# A minibinder against a DUF1259 domain-containing protein

The binder covers a patch of a Planococcaceae DUF1259 domain-containing protein that spans a helical stretch, a loop and neighbouring strands. The starting design has 72 residues and meets this surface with its first and third helices and its C-terminal loop.

Target sequence: MKGLDKAMHTASLKTAAEKISFLLDAEIERTDGLWQIRKQRLVKNSENTFCMMNFSVEVGPFDENGIAVNKASVFLLPEELPHFTSALWRHPISFPTNFSQSQTVEQHLYCLHLESKEPPEDFVERLAGALQIILE

Starting binder: SARENALQMLKHQIKYYAERGNTEKLDMLLAILKKFEEAKTEEEVEAAMDAFEEWLIEHADPESFAGPKYNN

This is the structural model for those sequences.
């Protein structure tokens, strides 16, 4: 029985990792029990040049119920902020009560910082939905 | 709920412009708050959320998006 429970938990985490990798179209790097994703997107800025803008996701640690600490950093153009933010709060998957949002400014870019404790599948599904609004 | 999340962001925006003395934007946001408060149907709530999203796109300062807290 205990061995079956552990096997089912491990299979559930593997399924979550595959879903997250699919949703973000990125490989998960595993370090010290944390899952880390880093990805770049190409955007045309107002000066008719292209720049690479990053986002990153860190998942972990997990509890025995599949709840993880989730963190994301998303670089956004100023005009993308209202669209991205609205997509987050309008998503069918509601924020958990511990969801938080803050930002820092780097040059002419805004880096939005998101954090929650929830199943990482939910965090990433909501995040991926908001990213799709700005990834054209 | 999406309505509750939208209201938290709306209250953050209201605080932001009140602290900065921007009465024009504050008045617009208070009108949107009234739409949320008077909404009785899901269609009216959706309309209020659409009005707020449109306001954010048209008027919000990029710096105003720092700090909305949904549980703090």
């Amino acid at each position: 029985m205990k061995g079956l429970d552990k096997a089912m938990h491990t299979a559930s985490l593997k399924t979550a990792a595959e879903k997250i990798s699919f949703l973000l179209d990125a490989e998960i790097e595993r370090t010290d029990g944390l899952w880390q994703i880093r990805k770049q997107r190409l955007v045309k800025n107002s000066e008719n040049t292209f720049c690479m803008m990053n986002f990153s996701v860190e998942v972990g640690p997990f509890d025995e119920n599949g709840i993880a600490v989730n963190k994301a950093s998303v670089f956004l153009l100023p005009e993308e902020l209202p669209h991205f933010t609205s997509a987050l709060w309008r998503h069918p998957i509601s924020f958990p009560t511990n969801f938080s949002q803050s930002q820092t400014v780097e040059q002419h870019l805004y880096c939005l910082h998101l954090e929650s404790k929830e199943p990482p599948e939910d965090f990433v599904e909501r995040l991926a939905g908001a990213l799709q609004i700005i990834l054209e | 709920s999406a309505r509750e999340n939208a209201l938290q962001m709306l209250k953050h925006q209201i605080k932001y412009y009140a602290e900065r003395g921007n009465t024009e934007k504050l008045d617009m946001l208070l009108a949107i708050l009234k739409k949320f408060e008077e909404a009785k149907t899901e269609e009216e709530v959706e309309a209020a959320m659409d009005a707020f999203e449109e306001w954010l796109i048209e008027h919000a300062d990029p710096e105003s998006f720092a700090g909305p807290k949904y549980n703090n």

All structures, and all calls on whether binding rises, falls or holds, are computed rather than measured. Each step edits the template, meaning the best design so far.

## The C-terminal loop

Step 1 is Asn71→Gln, near the binder's end, where Asn71 rests against target Thr97. With this edit, predicted binding improves. Gln71 has no lasting target contact, but binder Tyr70 gains a main-chain hydrogen bond with target Phe99. The benefit may come from letting the tail pair with the target's backbone. Gln71 enters the template.

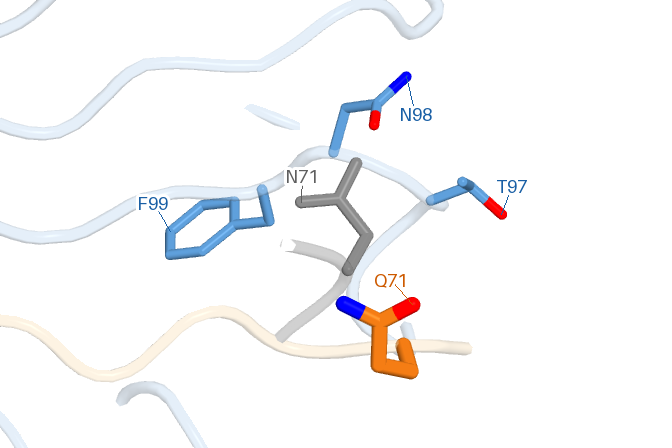
Asn71→Gln, with the old side chain gray, the new one orange, and target Thr97, Asn98 and Phe99 blue. Dashes in these pictures mark polar contacts in a single prediction; the description keeps to bonds found in a majority of the models.

Step 2, Glu63→Gln, neutralizes a loop residue that hydrogen-bonds to target Tyr110 and makes a backbone hydrogen bond to target Gln103. The computed binding call is a loss. Gln63 keeps the Tyr110 bond but drops the one to Gln103, which may loosen the loop. Glu63 stays.

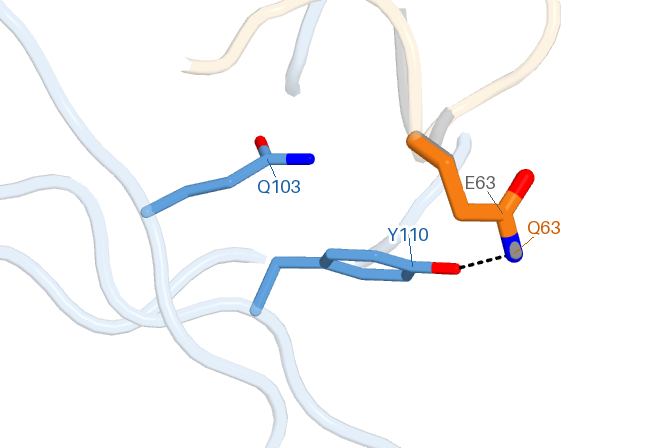
Glu63→Gln beside target Gln103 and Tyr110.

## Helix 1 and the target's aromatic patch

Step 3 is Met9→Tyr in helix 1, where methionine leans on target Trp89. Relative to the template, predicted binding is improved. Tyr9 keeps that contact, reaches target Thr85, Phe95 and Gln101, and hydrogen-bonds to Gln101. Its ring probably fills space that methionine leaves open, while its hydroxyl suits the polar rim. This apparently outweighs the loss of binder Glu63's bond to target Tyr110 and binder Ala66's contact with target Gln103. Tyr9 is carried forward.

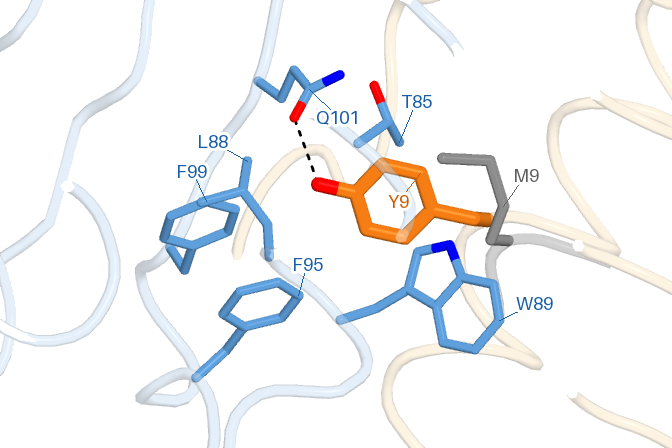
Met9→Tyr among target Thr85, Trp89, Phe95 and Gln101.

Step 4, Tyr9→Val, replaces the ring spanning target Thr85, Trp89, Phe95 and Gln101 with a short branched group. Modelled binding suffers. Val9 reaches only Trp89, suggesting that hydrophobicity without length is insufficient, even though binder Asn5 gains contacts nearby. Tyr9 stays.

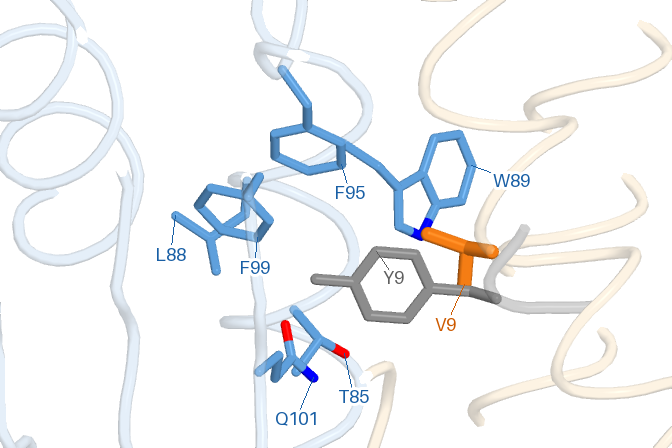
Tyr9→Val with target Thr85, Trp89, Phe95 and Gln101.

## Along the target's helical stretch and strands

Step 5 is Pro62→Val, at a loop residue that lies against target Tyr110 and makes a backbone hydrogen bond to target Gln103. The predicted call is no change. Val62 preserves both and adds target Leu81, but binder Phe65 and Gly67 lose backbone bonds to target Gln103 and Gln101, respectively. Gains and losses may cancel, and the template keeps proline.

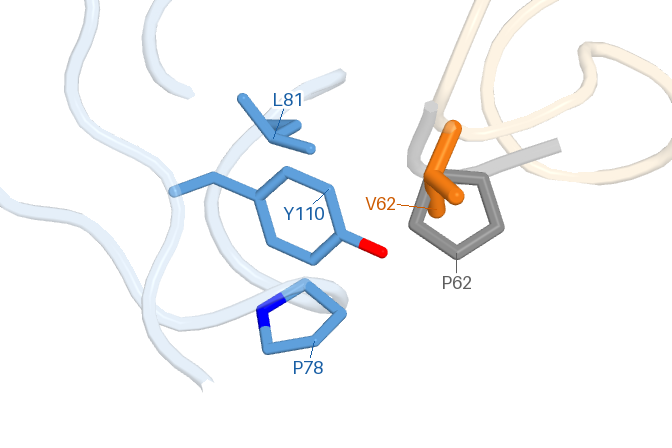
Pro62→Val near target Pro78, Leu81 and Tyr110.

Step 6, Leu56→Phe, enlarges a helix 3 residue that only grazes target Pro82, Ser86 and Trp89. Against the template, computed binding is weakened. Phe56 presses on target Pro82 and Thr85, while binder Ile57 loses Pro82 and binder Phe65 loses its bond to target Gln103. The ring may displace its neighbours, and it is not kept.

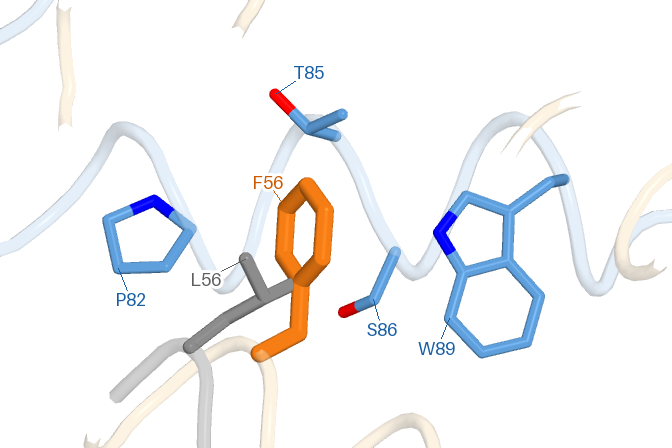
Leu56→Phe facing target Pro82, Thr85, Ser86 and Trp89.

Step 7, Tyr9→Asp, puts an acid where tyrosine contacts target Thr85, Trp89, Phe95 and Gln101. Here predicted binding suffers. Asp9 retains only Trp89. Like valine it lacks reach, and its charge is probably costly to shield from water beside aromatic rings. Tyr9 remains.

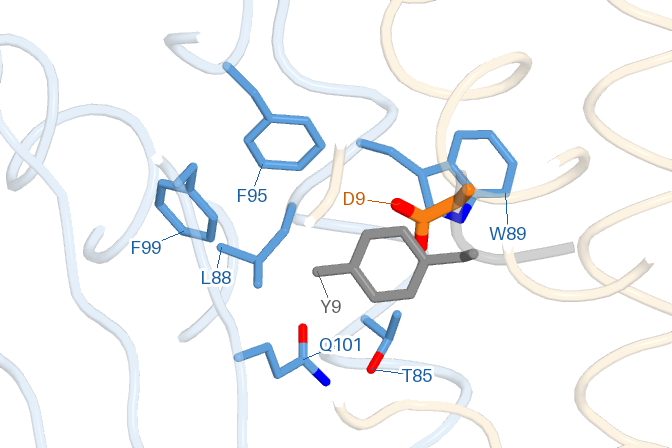
Tyr9→Asp among target Thr85, Trp89, Phe95 and Gln101.

Step 8 is Phe52→Trp in helix 3, where the phenyl ring sits against target Trp89. The modelled call is a large loss. Trp52 still meets Trp89, and the contacts do not explain the drop. One possibility is that the larger indole fits poorly between binder and target. Phe52 stays.

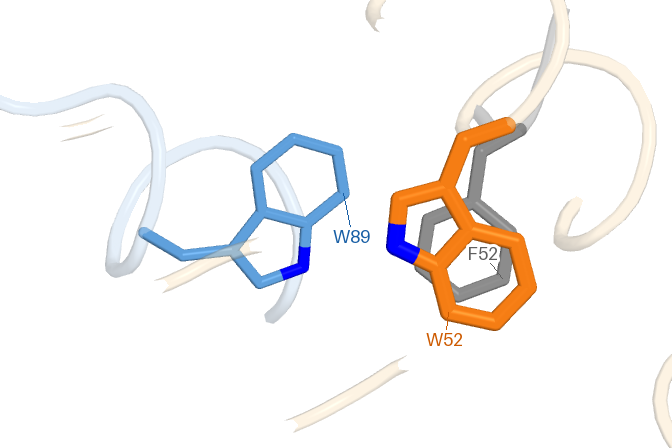
Phe52→Trp next to target Trp89.

Step 9, Glu53→Lys, reverses the charge of a helix 3 residue that touches target Ser86 and Trp89 and forms a salt bridge with target Arg90. Predicted binding is about level with the template. Lys53 keeps only Ser86. The bridge may be dispensable because binder Glu46 and Asp50 also pair with Arg90. The edit is not adopted.

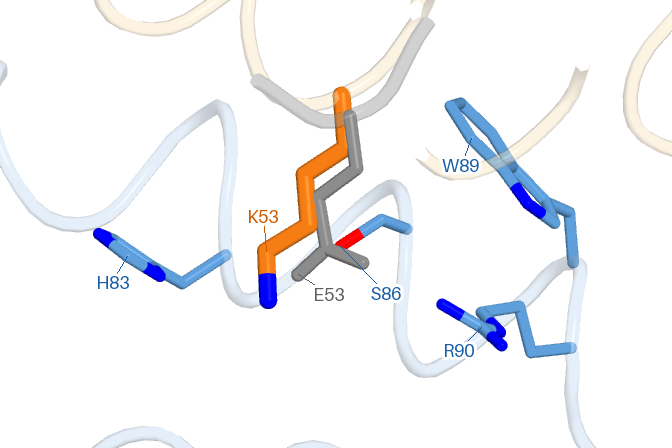
Glu53→Lys with target His83, Ser86, Trp89 and Arg90.

## Around target Leu81 and Pro82

Step 10 is Phe65→Ile. This loop phenylalanine covers target Leu81, Pro82 and Thr85, with backbone hydrogen bonds to target Gln101 and Gln103. Computed binding suffers badly. Ile65 touches the same helical residues but loses the bonds to the strand, so a shorter, branched side chain may seat the loop differently. Phe65 stays.

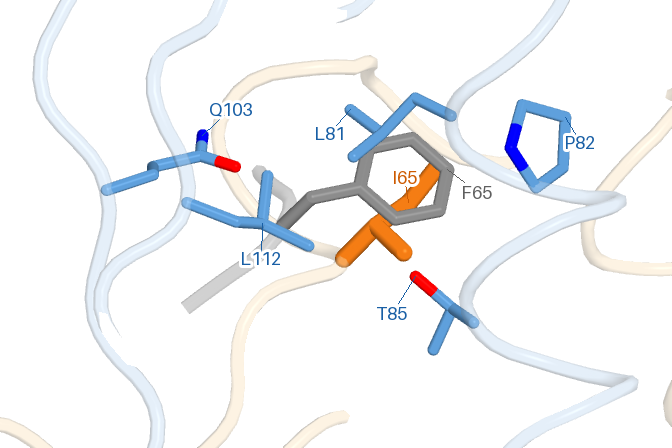
Phe65→Ile beside target Leu81, Pro82, Thr85 and Gln103.

Step 11, Phe65→Trp, offers a larger ring to the same target residues, Leu81, Pro82 and Thr85. The predicted call is a large loss. Trp65 holds those contacts and the bond to target Gln101, but the Gln103 bond goes, and binder Ile57 leaves target His83. The site seems unable to take extra bulk, and the template is unchanged.

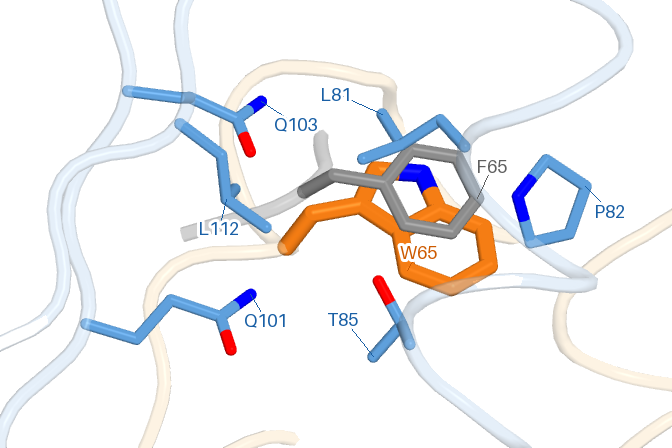
Phe65→Trp with target Leu81, Pro82, Thr85, Gln101 and Gln103.

Step 12 is Pro62→His, again at the proline adjoining target Tyr110 and Gln103. Relative to the template, modelled binding is essentially unchanged. His62 keeps those partners and adds target Pro78 and Leu81. This position appears tolerant, with extra contact bringing no clear benefit. Pro62 remains.

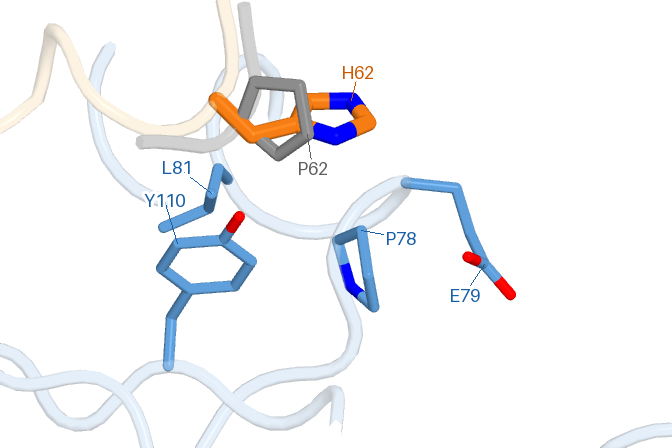
Pro62→His near target Pro78, Glu79, Leu81 and Tyr110.

Step 13, Ile57→Leu, moves the branch point of a helix 3 side chain lying on target Pro82 and His83. Predicted binding suffers sharply. Leu57 has the same partners, so the contacts offer no explanation, though the precise shape of the fit may matter. Ile57 stays.

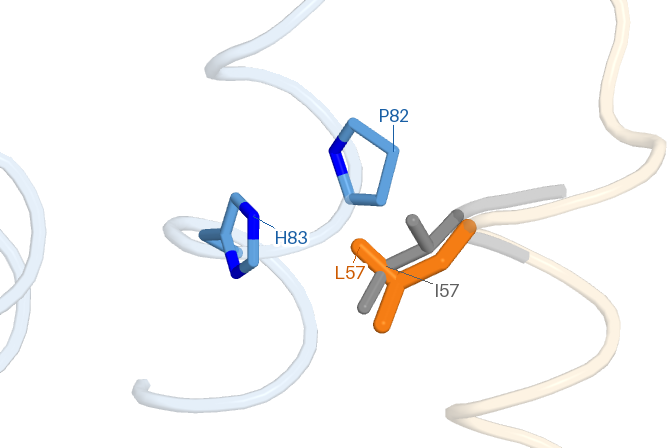
Ile57→Leu against target Pro82 and His83.

## The target's helical face, from Arg90 to Leu81

Step 14 is Ala2→Asp, at the start of helix 1, where alanine touches target Arg90. The computed call is no appreciable change. Asp2 only brushes target Trp89 and Arg90 and forms no salt bridge, so a nearby opposite charge seems insufficient by itself. Ala2 is retained.

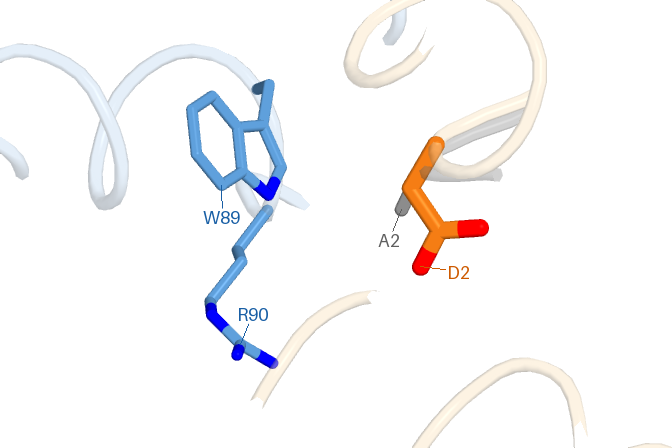
Ala2→Asp near target Trp89 and Arg90.

Step 15, Leu56→Val, shortens the leucine that skims target Pro82, Ser86 and Trp89. Predicted binding is much weaker than the template's. Val56 contacts Pro82, but binder Ile57 again loses that residue, and binder Phe65 loses its bond to target Gln103. Leucine may serve mainly to position these neighbours, and it stays.

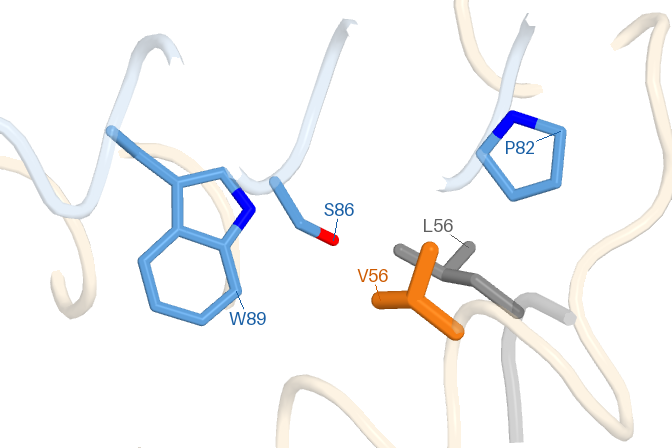
Leu56→Val facing target Pro82, Ser86 and Trp89.

Step 16 is Met49→Gln in helix 3, where methionine lies on target Trp89 and makes a backbone hydrogen bond to target Arg90. Modelled binding is largely unaffected. Gln49 has only glancing contact with either, suggesting that these interactions contribute little. The template keeps Met49.

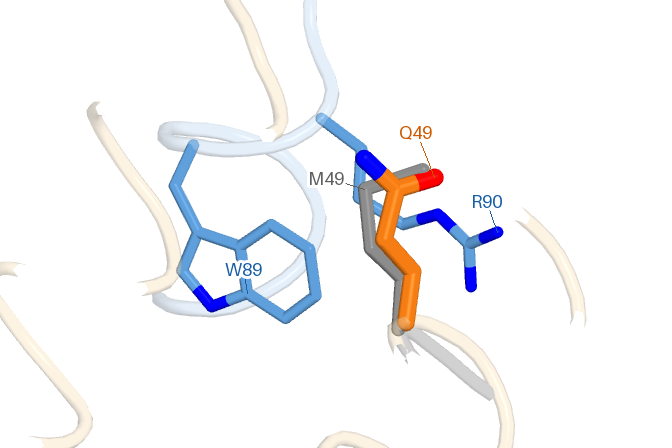
Met49→Gln beside target Trp89 and Arg90.

Step 17, Phe65→Met, puts a flexible chain in place of the ring on target Leu81, Pro82 and Thr85. The predicted call is a large loss. Met65 preserves that packing and the bond to target Gln101 but, like isoleucine and tryptophan, loses the Gln103 bond. That bond also disappears in step 5 without penalty, so the phenyl ring's fit probably matters more. Phe65 stays.

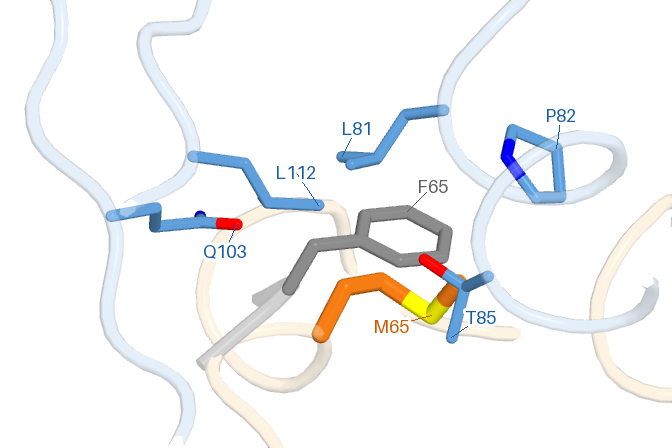
Phe65→Met with target Leu81, Pro82, Thr85 and Gln103.

Step 18, Leu56→Ala, leaves a methyl group where leucine lightly meets target Pro82, Ser86 and Trp89. Against the template, computed binding is greatly weakened. The binder shifts on the target, and Ala56 contacts Trp89. Binder Ile57 and Phe65 lose the same contacts as with phenylalanine or valine here, which supports a bracing role for leucine. The edit is dropped.

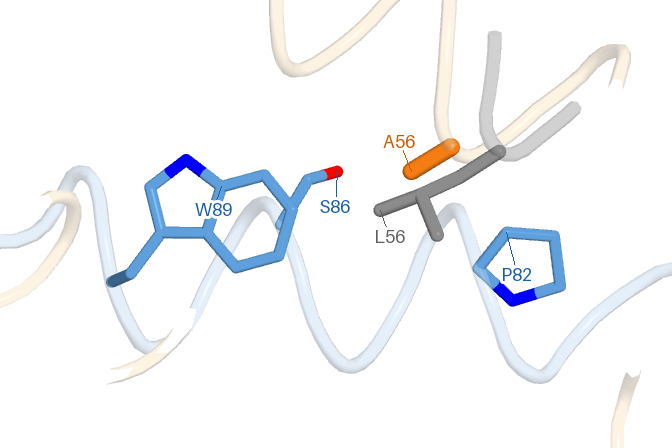
Leu56→Ala facing target Pro82, Ser86 and Trp89.

## The whole interface

The best design carries Met9→Tyr/Asn71→Gln. It is predicted to bind far better than the starting design, and its interface is modelled with confidence.

Final binder: SARENALQYLKHQIKYYAERGNTEKLDMLLAILKKFEEAKTEEEVEAAMDAFEEWLIEHADPESFAGPKYQN

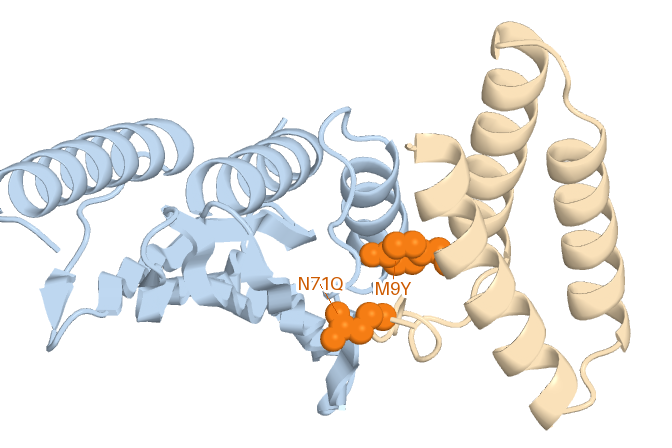
The final complex, with the target pale blue, the binder pale orange, and the changed side chains, Tyr9 and Gln71, as orange spheres.

The predictions favor a binder that surrounds target Trp89 and fits closely around target Pro82. At binder position 9 they prefer tyrosine, long and aromatic enough to reach target Phe95 and able to hydrogen-bond to target Gln101. They also favor binder Phe52 against Trp89, Ile57 and Phe65 against Pro82, and Leu56 as a likely support. In the binder's loop, Glu63 and Gln71 are preferred, apparently for helping the backbone bond along target residues 99 to 103.

Binder positions 2, 49, 53 and 62 accept the replacements tried, without predicted gain. The models argue against short side chains at position 9, neutralizing Glu63, and changing size or branching at 52, 56, 57 or 65, even when the replacement is chemically similar and touches the same target residues.